Reading a minibinder's interface with a DinB family protein

The starting design is a 68-residue helical minibinder that rests its first two helices against a largely helical patch of its target, a DinB family protein from Emticicia. The structures and binding effects described here are all computed, and nothing has been measured.

Target sequence: MKEYFKQIFEHEHWANLKVLEGMICASEIPQRVIEIFSHTIAAQRIWLDRINGNVTELKVWEVFDTKIMLELLEINYDDINKIINNQDFDQLIAYQTSNGQHFTSTINQILSHLALHASYHRGQVVLLLKGKIETLPTTDFILYVR

Starting binder: SAAAFKRLADDILAYLEQRHSPREAWRLQVMILLALQDGVSEEELVRRLGGEVDRGFLREAHRQYQAM

Predicted complex (target, then binder):
Amino acid sequence: MKEYFKQIFEHEHWANLKVLEGMICASEIPQRVIEIFSHTIAAQRIWLDRINGNVTELKVWEVFDTKIMLELLEINYDDINKIINNQDFDQLIAYQTSNGQHFTSTINQILSHLALHASYHRGQVVLLLKGKIETLPTTDFILYVR
Amino acid sequence: SAAAFKRLADDILAYLEQRHSPREAWRLQVMILLALQDGVSEEELVRRLGGEVDRGFLREAHRQYQAM
């Protein structure tokens, strides 16, 4: 299980860095791209803080500049690796949604959600970058591992 | 121009991919690009990244950016 999640999040970090490079090189970054990519990063931080028992001050739809995006992607990737290396994947994490409902999820479920959530929003971001950069980043998992 | 900056970005990545894992090459390339856009001096670029990237290469990348 550890090696599976390590490979999944190595791909995710590589893919997110490619998309960030696309944003940096774009003739103009659409505001919706900034919002969606910031959301992906903020959601990572919120979930990782839940696992670690930390209080998060970030909003789910926080907006970041590209410098802060890189800093948070690096911090989040480091925290993900610490969790993969040190935590029990079957451990239940209690948390509360914004409407006050209480849930528990395993670390396995949270990590799976983070990977799927990032991939979903990367698709939206790449599509919205069409016409803003010469070559759209390709981020398919199979490209990373071969 | 955006096209010129992308060409520089591609050149930086190609250099880094010969010396680093794919993930590290992209991380270092993005760090270089953001520092250049921030307008950091050549000396500051070398100070930040010279432990991980060849110092002569960093100076050349900075000079190419300034020439745009």
């Amino acid at each position: 299980m550890k090696e599976y999640f390590k490979q999944i999040f190595e791909h995710e970090h590589w893919a997110n860095l490619k998309v960030l490079e696309g944003m940096i090189c774009a003739s103009e970054i659409p505001q919706r791209v900034i919002e969606i990519f910031s959301h992906t990063i903020a959601a990572q931080r919120i979930w990782l803080d839940r696992i670690n028992g930390n209080v998060t001050e970030l909003k789910v739809w926080e907006v970041f500049d590209t410098k802060i995006m890189l800093e948070l992607l690096e911090i989040n990737y480091d925290d993900i690796n610490k969790i993969i290396n040190n935590q029990d994947f079957d451990q239940l994490i209690a948390y509360q949604t914004s409407n006050g409902q209480h849930f528990t999820s395993t670390i396995n479920q949270i990590l799976s959600h983070l990977a799927l959530h990032a991939s979903y929003h990367r698709g939206q971001v790449v599509l919205l970058l069409k016409g803003k950069i010469e070559t759209l980043p390709t981020t398919d998992f199979i490209l990373y591992v071969r | 121009s955006a096209a010129a900056f992308k060409r520089l970005a591609d050149d930086i990545l190609a250099y880094l991919e010969q010396r680093h894992s794919p993930r590290e090459a992209w991380r270092l390339q993005v760090m270089i690009l953001l520092a250049l856009q921030d307008g950091v001096s050549e000396e500051e670029l070398v100070r930040r990244l010279g432990g991980e990237v060849d110092r002569g290469f960093l100076r050349e990348a900075h000079r190419q950016y300034q020439a745009m």

The binder's first helix lies by target Glu21, Ile24, Cys25 and Ser27. Its second runs from target His13 and Tyr77, across Leu17, Leu20 and Leu70, to Lys67. Each step makes one change to the binder and compares it with the reference, the best design so far.

Binder Leu33 packs against target Ile24. What does Leu33Val do to the strength of the complex?

Prediction: It weakens it greatly. Valine still touches Ile24, but binder Arg23 loses its hydrogen bond to target Tyr77. The shorter, branched side chain probably fills this space less well.

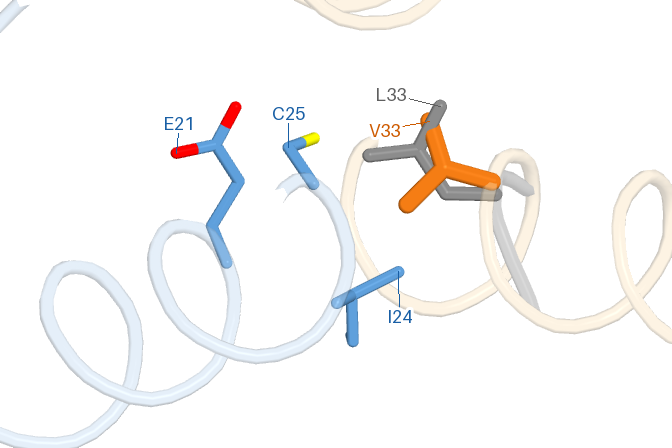
Leu33Val by target Glu21, Ile24 and Cys25, with the old side chain gray, the new one orange and target residues blue. Each close-up shows one of several predicted models, with close polar atoms joined by dashes; some don't hold up in repeat predictions, and the text doesn't count them.

Binder Phe5 rests on target Ile24 and Cys25. Does Phe5Arg gain or lose affinity?

Prediction: Neither, so phenylalanine stays. Arginine leaves Ile24, keeps Cys25 and hydrogen-bonds to the target backbone at Cys25 and Ala26. These bonds may offset the lost packing.

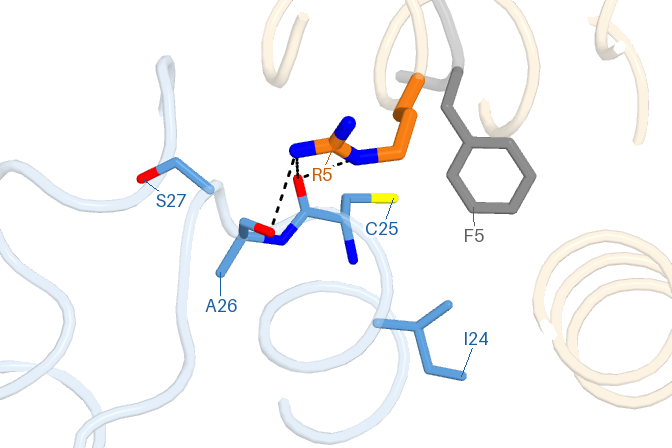
Phe5Arg with target Ile24, Cys25, Ala26 and Ser27.

Binder Arg27 lies against target Glu74. Is Arg27His bad news for binding?

Prediction: Yes, binding suffers. Histidine touches target Leu70 and hydrogen-bonds to Glu74, yet a short, mostly neutral ring may suit this acidic neighbor less than a long, positive arginine.

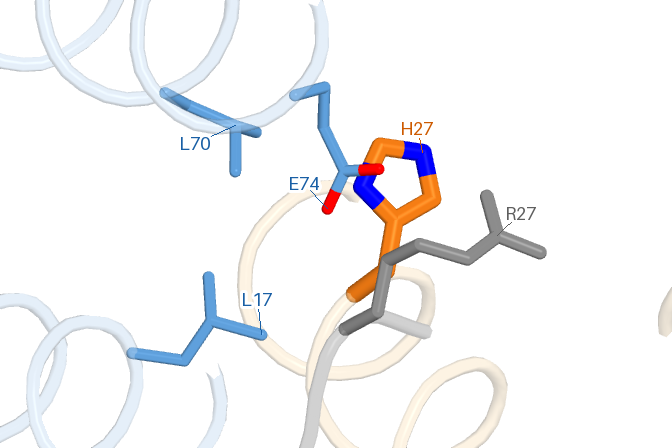
Arg27His with target Leu17, Leu70 and Glu74.

Binder Arg55, on the fourth helix, has no lasting contact with the target. How does Arg55Glu affect the complex?

Prediction: Very little. Glutamate makes no steady contact either, which probably explains why reversing the charge is tolerated. The change is not kept.

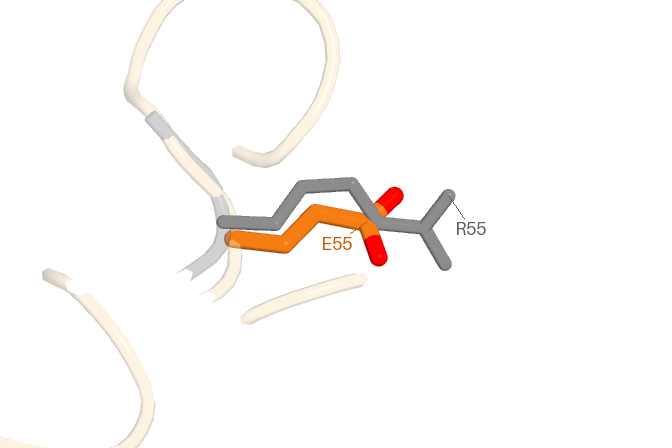
Arg55Glu, with no target residue near enough to draw.

Binder Pro22, on the second helix, only grazes target Trp14. Does affinity rise or fall with Pro22Leu?

Prediction: It rises, and this variant becomes the reference. Leucine packs against Trp14, while binder Arg23 trades its hydrogen bond to target Tyr77 for salt bridges with target Glu74 and Asp78. A larger hydrophobic side chain plausibly covers the aromatic surface better.

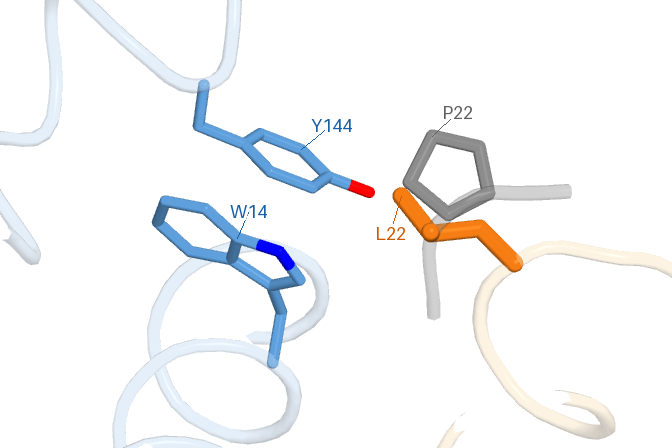
Pro22Leu with target Trp14 and Tyr144.

Binder Ala2 sits against Ser27 in a target loop. Does Ala2Val hurt binding?

Prediction: No, it is about neutral, and alanine stays. Valine touches the same serine, so the extra bulk seems to add little at this edge.

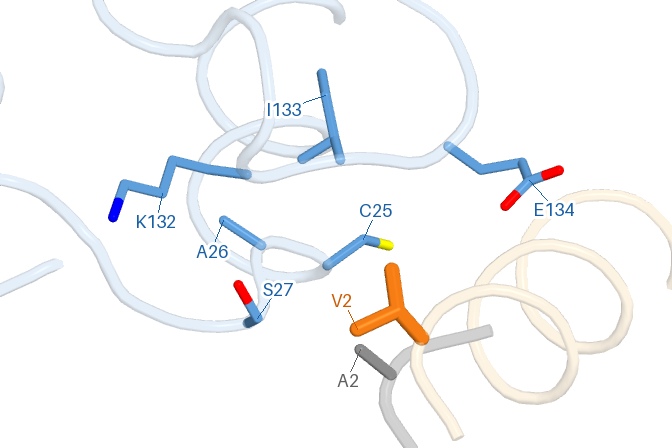
Ala2Val with target Cys25, Ala26, Ser27 and Glu134.

Binder Gln29 touches target Glu21 and hydrogen-bonds to it. What does Gln29Arg do to the strength of the complex?

Prediction: It weakens it sharply. The variant has no reliable modelled position on the target, so its contacts cannot be read. Arginine's charge complements glutamate, but it may be too long to fit here.

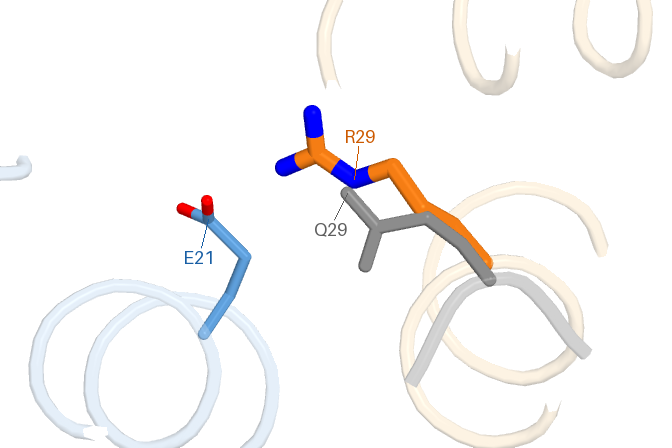
Gln29Arg with target Glu21.

Binder Met31 just brushes target Leu70. Does Met31Glu gain or lose affinity?

Prediction: Neither, and methionine stays. Glutamate rests against Leu70, perhaps using its carbon stem while its charge stays in water.

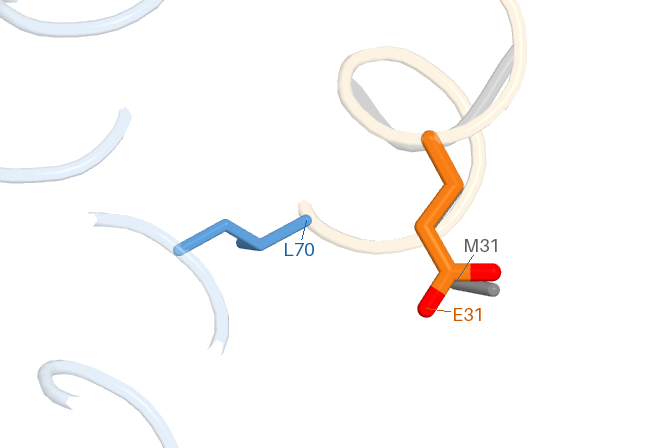
Met31Glu with target Leu70.

Binder Leu22 packs against target Trp14. Is Leu22Met bad news for binding?

Prediction: Yes, binding drops. Methionine keeps Trp14 and also reaches target Tyr144, so the contacts alone do not explain the loss.

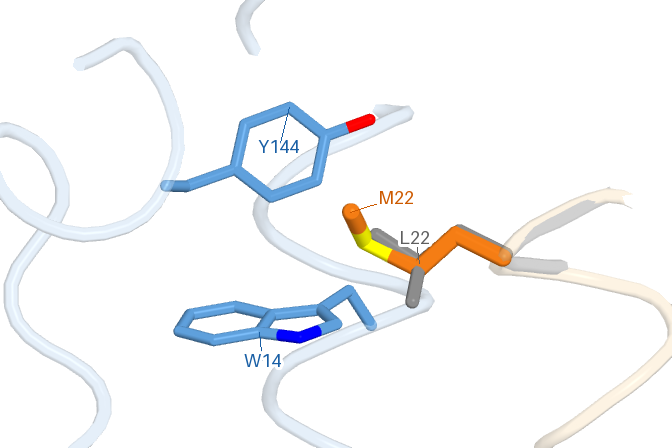
Leu22Met with target Trp14 and Tyr144.

Binder Leu33 still leans on target Ile24. How does Leu33Arg affect the complex?

Prediction: It weakens it greatly. Arginine touches target Glu21, Ile24 and Cys25 and forms a salt bridge with Glu21, but binder Phe5 loses Ile24 and binder Lys6 loses Cys25. Together with the valine result, this suggests a space that suits leucine's size and hydrophobic shape.

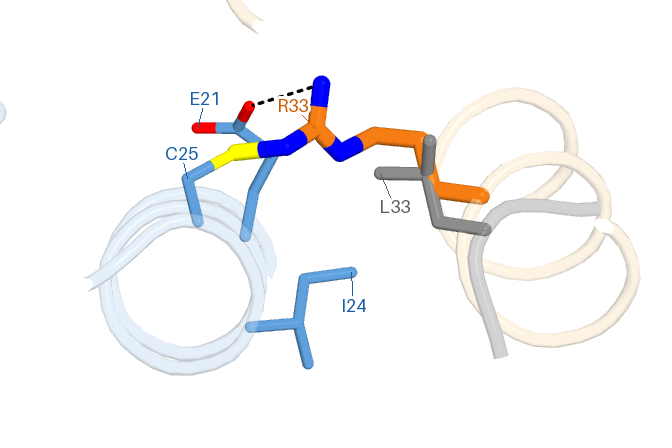
Leu33Arg with target Glu21, Ile24 and Cys25.

Binder Ala3 makes only glancing contact with target Glu134. Does affinity rise or fall with Ala3Val?

Prediction: It holds roughly steady, and alanine stays. Valine's contact is just as faint, suggesting that this position contributes little.

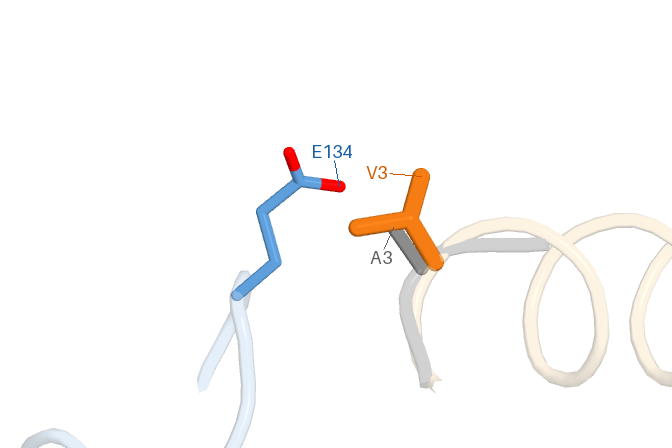
Ala3Val with target Glu134.

Binder Trp26 spreads over target Trp14, Leu17, Lys18 and Glu21. Does Trp26Val hurt binding?

Prediction: No, binding improves, and this variant becomes the reference. Valine keeps all of those partners except Glu21. Binder Leu22 moves from target Trp14 to Tyr144, and binder Arg23 gives up its salt bridges with target Glu74 and Asp78, touching target Glu10 and regaining its hydrogen bond to Tyr77. Removing the bulky ring may let the helix settle more comfortably.

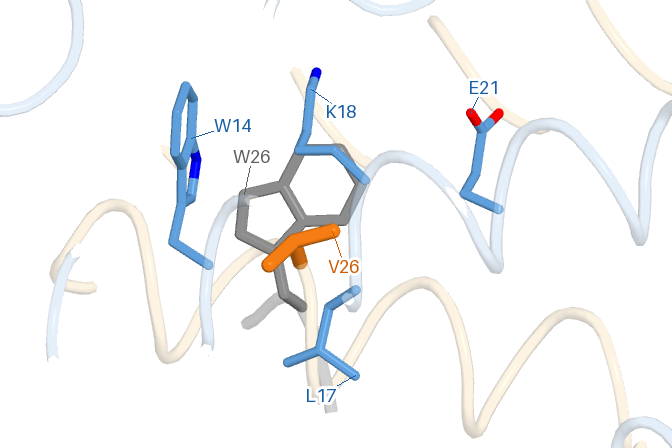
Trp26Val with target Trp14, Leu17, Lys18 and Glu21.

With Val26 in place, binder Leu22 rests on target Tyr144. What does Leu22Met do to the strength of the complex now?

Prediction: Nothing notable, so leucine stays. Methionine again touches both Trp14 and Tyr144 of the target. The same change was unfavorable alongside binder Trp26, so its effect appears to depend on that neighbor.

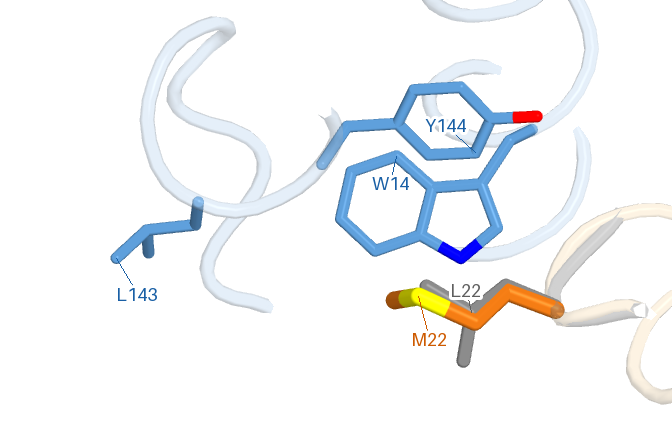
Leu22Met with target Trp14, Leu143 and Tyr144.

Binder Ala9 lightly touches target Glu21 and Cys25. Does Ala9Met gain or lose affinity?

Prediction: It loses a great deal. Methionine packs against both, but binder Lys6 loses its salt bridge to Glu21 and its contact with Cys25, and binder Ala2 leaves target Ser27. The larger side chain probably wedges the first helix out of position.

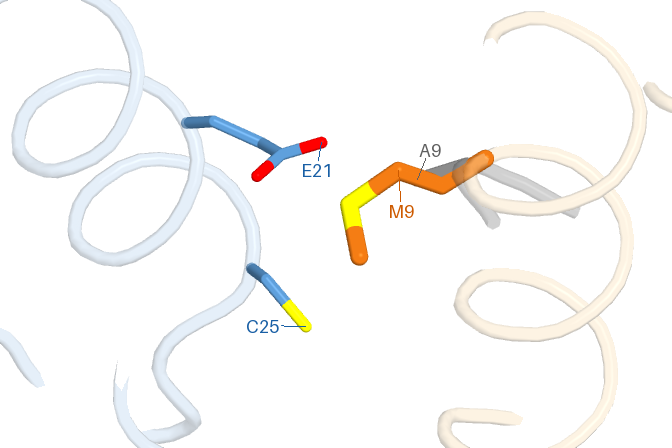
Ala9Met with target Glu21 and Cys25.

Binder Val30 nestles against target Leu20, Glu21 and Leu70. Is Val30Glu bad news for binding?

Prediction: Yes, binding suffers badly, and no dependable arrangement of the complex emerges. The likely cause is a negative charge forced between two leucines and next to another glutamate.

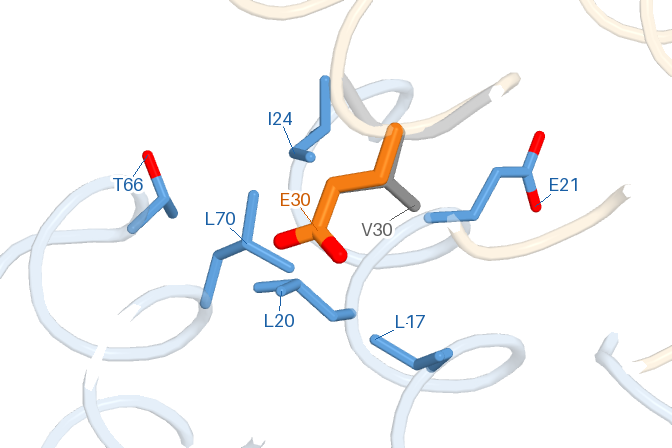
Val30Glu laid onto the earlier design's pose, with target Leu20, Glu21 and Leu70.

Binder Lys6 forms a salt bridge with target Glu21 and touches Cys25. How does Lys6Ile affect the complex?

Prediction: It weakens it. Isoleucine only skims target Cys25 and Glu134, and binder Ala2 loses target Ser27. Lysine's charge and reach both seem useful here.

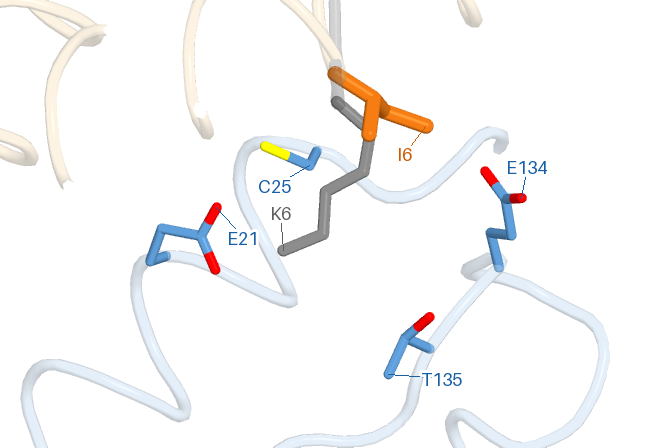
Lys6Ile with target Glu21, Cys25, Glu134 and Thr135.

Binder Phe5 continues to cover target Ile24 and Cys25. Does affinity rise or fall with Phe5Ser?

Prediction: It falls. Serine hardly reaches Cys25, and binder Lys6 loses that contact too. Since arginine was tolerated earlier, this position probably needs a large side chain, though not necessarily a ring.

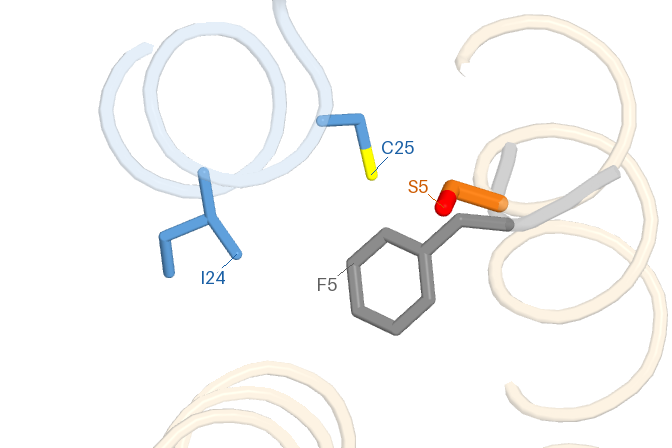
Phe5Ser with target Ile24 and Cys25.

Binder Asp38 lies against target Lys67 in a salt bridge. Does Asp38Leu hurt binding?

Prediction: Yes, severely, and the variant's placement on the target becomes uncertain. Leucine cannot pair with lysine's charge, so this end of the helix probably loses an anchor.

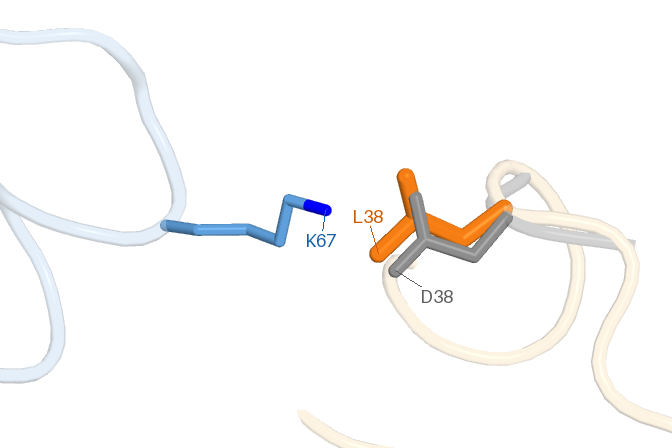
Asp38Leu laid onto the earlier design's pose, with target Lys67.

The best design overall carries two changes, Pro22Leu and Trp26Val. It is predicted to bind far better than the start, with a confidently modelled interface.

Final binder: SAAAFKRLADDILAYLEQRHSLREAVRLQVMILLALQDGVSEEELVRRLGGEVDRGFLREAHRQYQAM

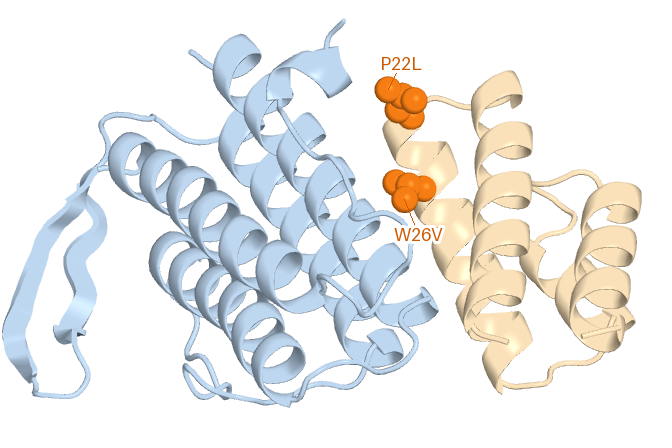
The final complex, with the target pale blue, the binder pale orange and the side chains that differ from the start as orange spheres.

So what does this target want? The predictions favor a well-fitted hydrophobic strip along the binder's second helix: leucine at 22 by target Trp14 and Tyr144, valine rather than tryptophan at 26 over target Leu17, valine at 30 against target Leu20 and Leu70, and leucine at 33 near target Ile24. On the first helix, they favor a large side chain at 5 and a small one at 9.

Around that strip, they favor matched polar partners: binder Lys6 and Gln29 for target Glu21, binder Arg27 for target Glu74, and binder Asp38 for target Lys67. Binder Arg23, Leu34 and Gln37 also sit in the final interface but were never varied, while binder positions 2, 3, 31 and 55 each tolerate the one change tried.

The predictions argue against charge at binder positions 30 and 33, extra bulk at 9 and 29, shortening the side chain at 5 or 33, and removing the charges at 6, 27 and 38. Added contacts alone are a poor guide to predicted affinity here, particularly when they displace a neighbor's.